Q: What is the starting design, and how does it sit?

A: It is a nanobody against a cupin domain-containing protein from Novosphingobium. Every structure and binding outcome here is predicted, not measured.

Q: Here is the target: MAVHVVYARADGHSCLAPVTVRSAPEYGDPPLSTPGWRTLVWDIGPLVDPFHTSKGCGSFQLVLEGALRIRVTGGSLREAIARPGDAFVFVDTQGQGHEASRLEGTPLTALNLRFPPDWDAVRQPFADWPEEAVPFPAPNR

And the starting nanobody: QVQLQESGGGLVQAGGSLRLSCAASGSTVSTNVVTWYRQAPGKQREWVATMLTDGSTNYASSVEGRFTLSRDNAKNTVYLQMNSLKPEDTAVYYCNLLYNFDLYWGQGTQVTVSS

Which residues meet?

A: Numbering runs sequentially along each chain. The binder's framework Tyr37 hydrogen-bonds to the target's Asp11 backbone, and Trp47 rests on Asp11, Gly12, Gln94 and Gly95. Val33 in CDR1 and Thr50, Leu52 and Asn58 in CDR2 line the target's Gln94–Gln96 loop. In CDR3, Leu98 and Phe101 lie against the target's Phe51. Each round alters the parent, the best design so far.

Q: Should I prioritize valine 33 to glutamine with leucine 98 to aspartate?

A: No, predicted binding falls sharply. Val33 touches the target's Gln96, and Leu98 its Phe51 and Thr73, but the variant has no reliable pose. Burying a charge against Phe51 may be costly, though either change could be responsible.

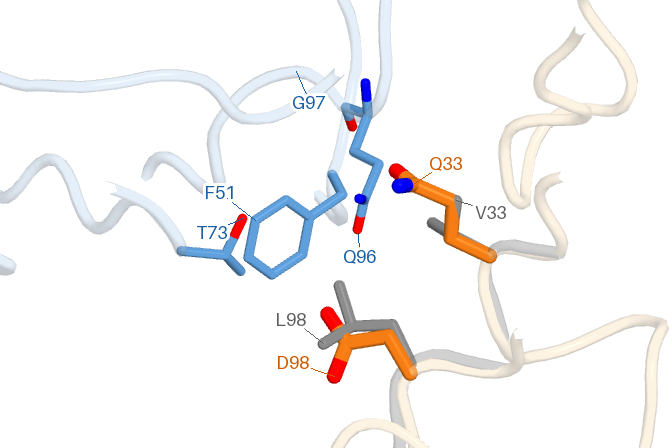
Gln33 and Asp98 on the parent's pose near target Phe51, Thr73 and Gln96, with old side chains gray, new ones orange and target residues blue. Here and below, any dashes link polar atoms that lie close in one sampled model; only those that persist from model to model count as bonds in the text.

Q: Could asparagine 58 to tyrosine with leucine 103 to methionine weaken the interaction?

A: Yes, it is predicted to weaken it greatly, and the placement becomes uncertain. Asn58 sits against the target's Gln94 and hydrogen-bonds to the Gly95 backbone, where a ring may not fit. Leu103 in CDR3 only grazes the target's His13 and Gln96.

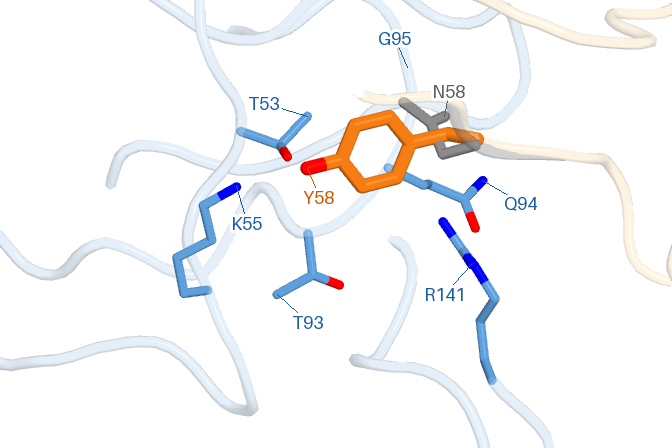
Asparagine 58 to tyrosine on the parent's pose, near target Gln94 and Gly95.

Q: Is weaker binding expected from leucine 52 to glutamine with threonine 53 to proline?

A: No, better binding is predicted. Leu52 leans on the target's His52 and Gln96, whereas Gln52 hydrogen-bonds to the backbone of Gly95 and Gln96. Pro53, like the threonine, just brushes the target's Pro50 and Phe51, but may stiffen CDR2. Either could help, and both enter the parent.

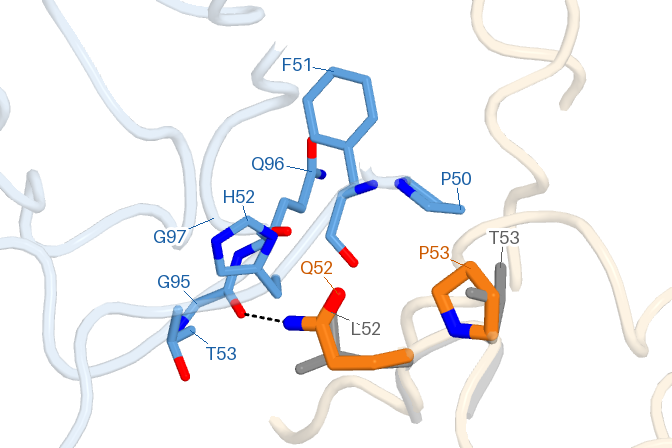
Binder Gln52 and Pro53 beside target Pro50, Phe51, Gly95 and Gln96.

Q: Is binding gained or reduced with tyrosine 99 to lysine and leucine 103 to valine?

A: Gained, by prediction, and both carry forward. Neither new CDR3 residue holds a steady contact, nor does the old Tyr99. The binder's Phe101 adds the target's Thr73 to its contacts, so the loop may settle differently, but the cause is unclear.

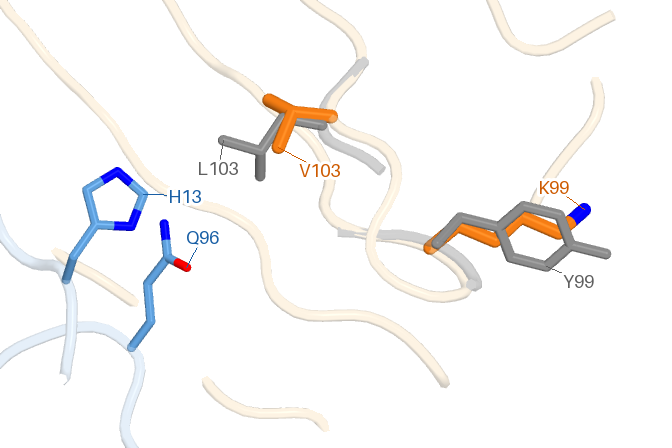
Binder Lys99 and Val103, with target His13 and Gln96.

Q: Which way does binding move with glutamine 52 to leucine and proline 53 to isoleucine?

A: Neither way appreciably, in the prediction, so the parent stays. Leu52 trades the backbone hydrogen bonds for packing on the target's Thr53 and Gln96, and Ile53 rests on its Pro50. The binder's Tyr37 gains a hydrogen bond to Gln96, while Val33 loses contact with Phe51. These shifts may cancel.

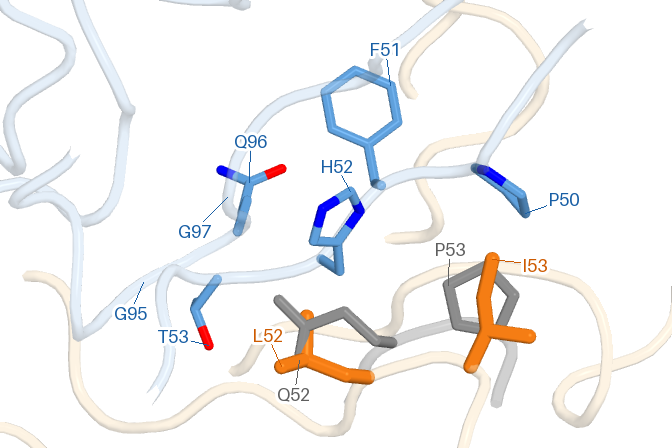
Binder Leu52 and Ile53 near target Pro50, Thr53 and Gln96.

Q: Is serine 56 to proline with asparagine 58 to leucine an upgrade?

A: No, a large predicted downgrade, with no dependable docking. Ser56 in CDR2 only skims the target's Lys55. Leucine's side chain cannot hydrogen-bond to the target's Gly95, and proline may distort CDR2.

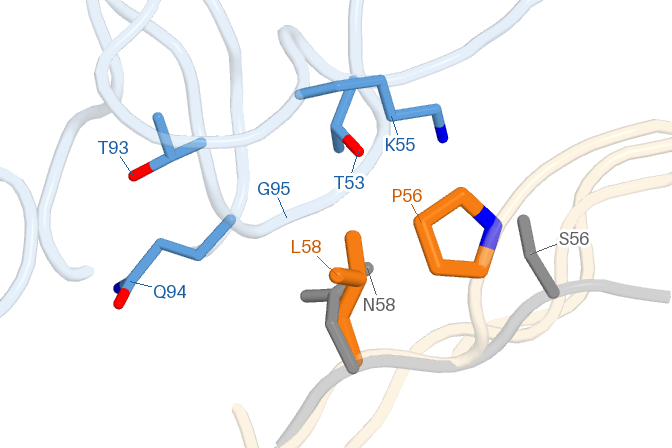
Binder Pro56 and Leu58 on the parent's pose, near target Lys55 and Gly95.

Q: Should I prioritize asparagine 58 to leucine with phenylalanine 101 to lysine?

A: No, expected binding drops steeply and no clear pose emerges. Phe101 spans the target's Phe51, Arg71, Thr73 and Glu99. Lysine lacks that flat surface and brings positive charge near Arg71, while Leu58 again removes a polar side chain.

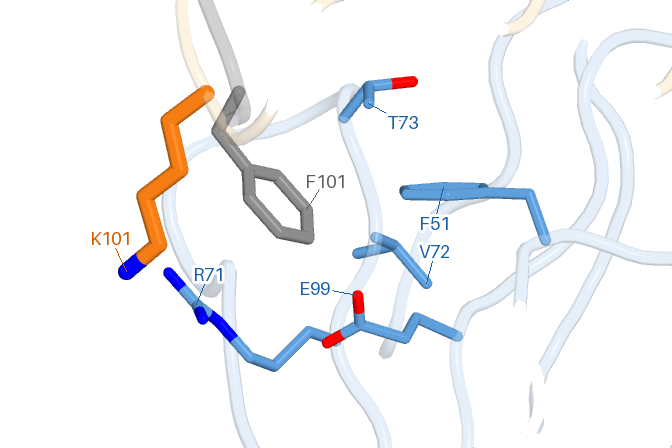
Phenylalanine 101 to lysine on the parent's pose, among target Phe51, Arg71, Thr73 and Glu99.

Q: Could threonine 50 to valine with phenylalanine 101 to glycine weaken the interaction?

A: Yes, it is expected to weaken it severely. Val50 keeps threonine's contacts with the target's Gly95 and Gln96, and the binder's Thr35 gains a hydrogen bond to Gln96. Gly101, however, holds none of the ring's contacts, making it the likelier cause.

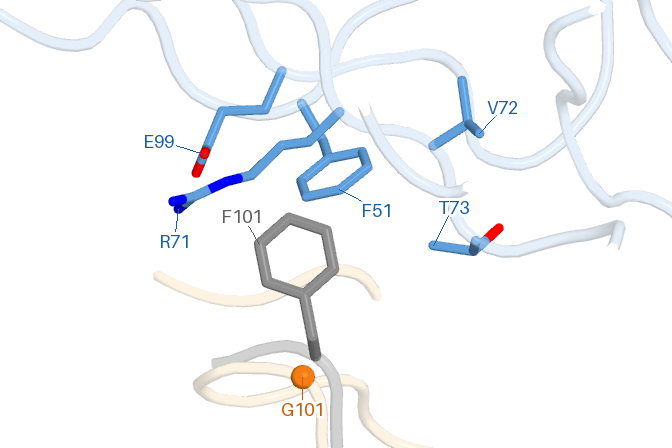
Phenylalanine 101 to glycine, with target Phe51, Arg71, Thr73 and Glu99.

Q: Is weaker binding expected from threonine 35 to glutamine with asparagine 58 to aspartate?

A: Yes, much weaker binding is predicted, with the pose unresolved. Aspartate matches asparagine's size, but its charged side chain cannot donate a hydrogen bond to the target's Gly95 backbone. Thr35 in CDR1 lightly touches the target's Gln96, which glutamine might crowd.

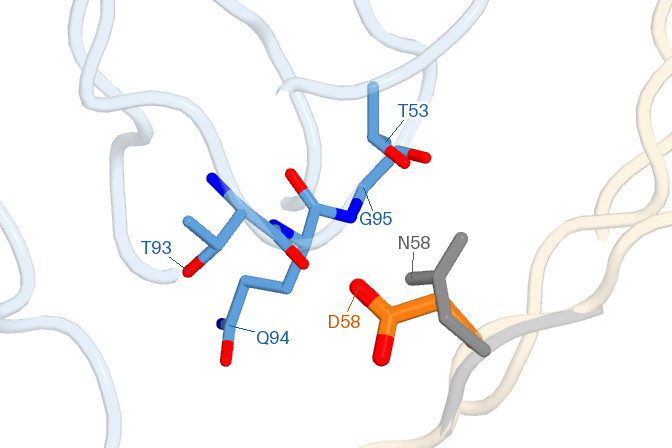
Asparagine 58 to aspartate on the parent's pose, beside target Gln94 and Gly95.

Q: Is binding gained or reduced with threonine 35 to valine and threonine 50 to aspartate?

A: Greatly reduced, by prediction, and the binder finds no settled position. Thr50 lies against the target's Gly95 and Gln96, where a charge may be poorly solvated. Val35 also gives up a hydroxyl near Gln96.

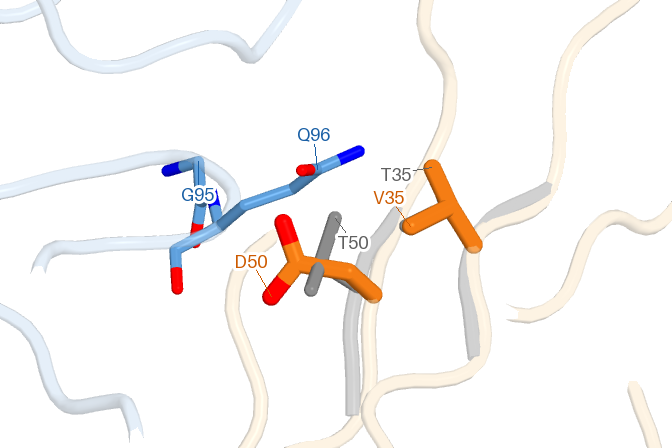
Binder Val35 and Asp50 on the parent's pose, by target Gly95 and Gln96.

Q: Which way does binding move with threonine 35 to phenylalanine and leucine 98 to methionine?

A: Steeply downward in the model, with no trustworthy pose. A ring at binder position 35 may collide with the target's Gln96. Methionine stays hydrophobic but may fit the target's Phe51 and Thr73 less snugly than leucine.

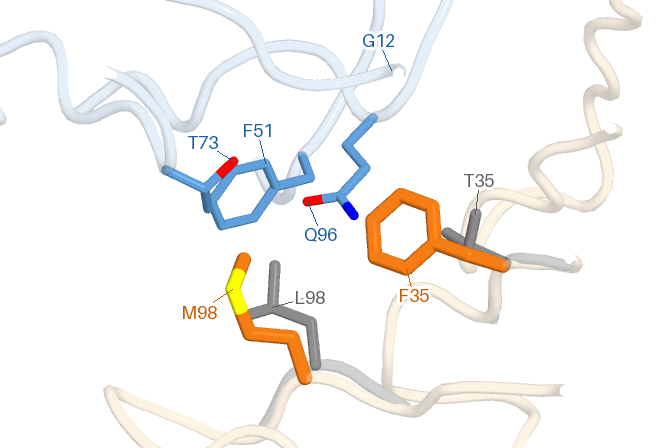
Binder Phe35 and Met98 on the parent's pose, near target Phe51, Thr73 and Gln96.

Q: Is glutamine 52 to leucine with asparagine 58 to serine an upgrade?

A: Yes, a predicted upgrade, and both join the parent. Leu52 gives up glutamine's hydrogen bonds and nestles against the target's His52, Thr53 and Gln96. The smaller Ser58 keeps the Gln94 contact and the Gly95 backbone bond. Leucine brought no net gain alongside Ile53, which hints at a role for serine or Pro53 without isolating either.

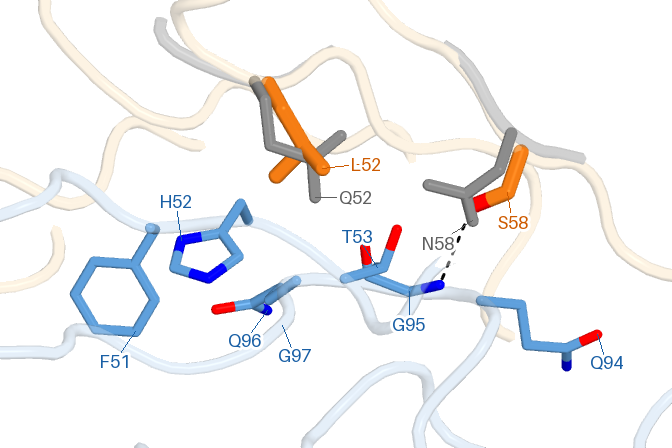
Binder Leu52 and Ser58 against target His52, Thr53 and Gln94–Gln96.

Q: Should I prioritize valine 33 to alanine with serine 58 to phenylalanine?

A: No, modelled binding falls a long way and the docking is doubtful. Alanine shortens a side chain that reaches the target's Phe51 and Gln96, while phenylalanine replaces the hydroxyl beside Gly95 with bulk.

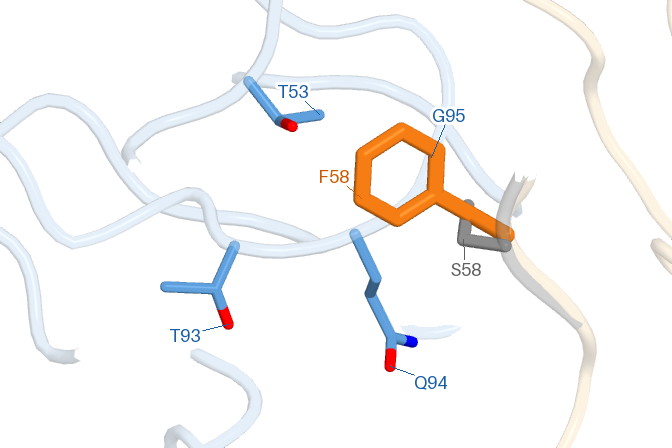
Serine 58 to phenylalanine on the parent's pose, near target Gln94 and Gly95.

Q: Could valine 33 to arginine with phenylalanine 101 to tyrosine weaken the interaction?

A: Yes, it is predicted to weaken it drastically, leaving no convincing pose. Arginine puts a long, charged side chain where valine meets the target's Phe51 and Gln96. Tyrosine keeps the ring at 101 and might be tolerated alone, but this pair cannot show that.

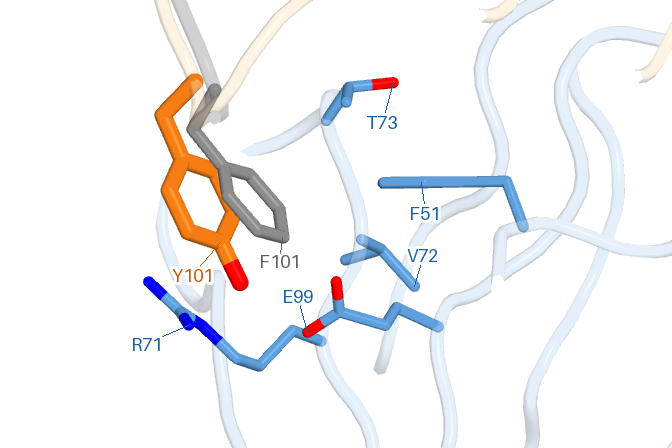
Phenylalanine 101 to tyrosine on the parent's pose, by target Phe51, Arg71 and Glu99.

Q: Is weaker binding expected from leucine 98 to tryptophan with phenylalanine 101 to asparagine?

A: Yes, far weaker binding is predicted, and the placement is unreliable. Both parent residues cover the target's Phe51 and Thr73. Tryptophan may overfill that space, while asparagine offers little nonpolar surface.

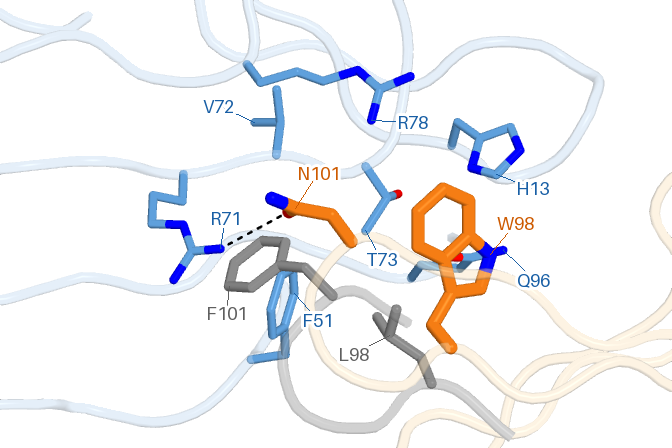
Binder Trp98 and Asn101, with target Phe51, Arg71 and Thr73.

Q: Is binding gained or reduced with leucine 52 to aspartate and serine 58 to leucine?

A: Heavily reduced, by prediction, without a well-defined complex. Aspartate brings charge where leucine meets the target's His52, Thr53 and Gln96, and Leu58 cannot supply serine's hydroxyl to Gly95.

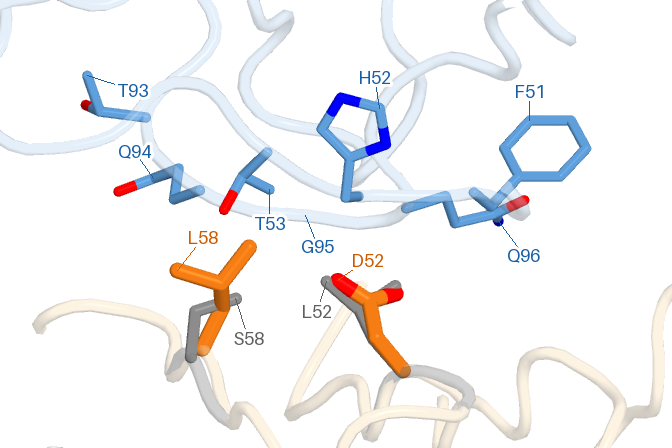
Binder Asp52 and Leu58 on the parent's pose, near target His52, Gly95 and Gln96.

Q: Which design is best overall?

A: The one from round twelve: QVQLQESGGGLVQAGGSLRLSCAASGSTVSTNVVTWYRQAPGKQREWVATMLPDGSTSYASSVEGRFTLSRDNAKNTVYLQMNSLKPEDTAVYYCNLLKNFDVYWGQGTQVTVSS

It differs from the start by Pro53, Ser58, Lys99 and Val103, and is predicted to bind far better. Its interface is confidently modelled and includes a salt bridge from the binder's Asp54 to the target's Lys55.

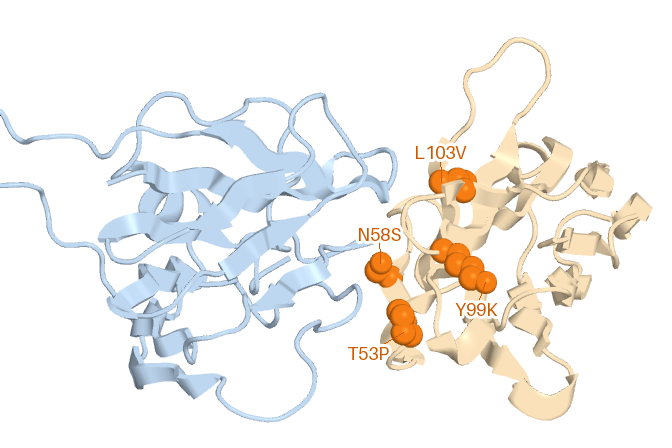
The whole final complex, target pale blue and binder pale orange, with side chains that differ from the start as orange spheres.

Q: What does this target want from a binder?

A: The predictions favor hydrophobic cover for the target's Phe51, supplied by Val33, Leu98 and Phe101, with the framework aromatics Tyr37 and Trp47 retained at the target's Asp11. Along the target's Gln94–Gln96 loop, they favor compact threonines at binder positions 35 and 50, leucine or glutamine at 52, and a small, neutral hydrogen-bond donor at 58, either serine or asparagine.

They disfavor charge at binder positions 33, 50, 52, 58 and 98, bulk at 35, 58 and 98, and loss of the ring at 101. Because every change comes paired with another, these preferences for single positions remain inferences.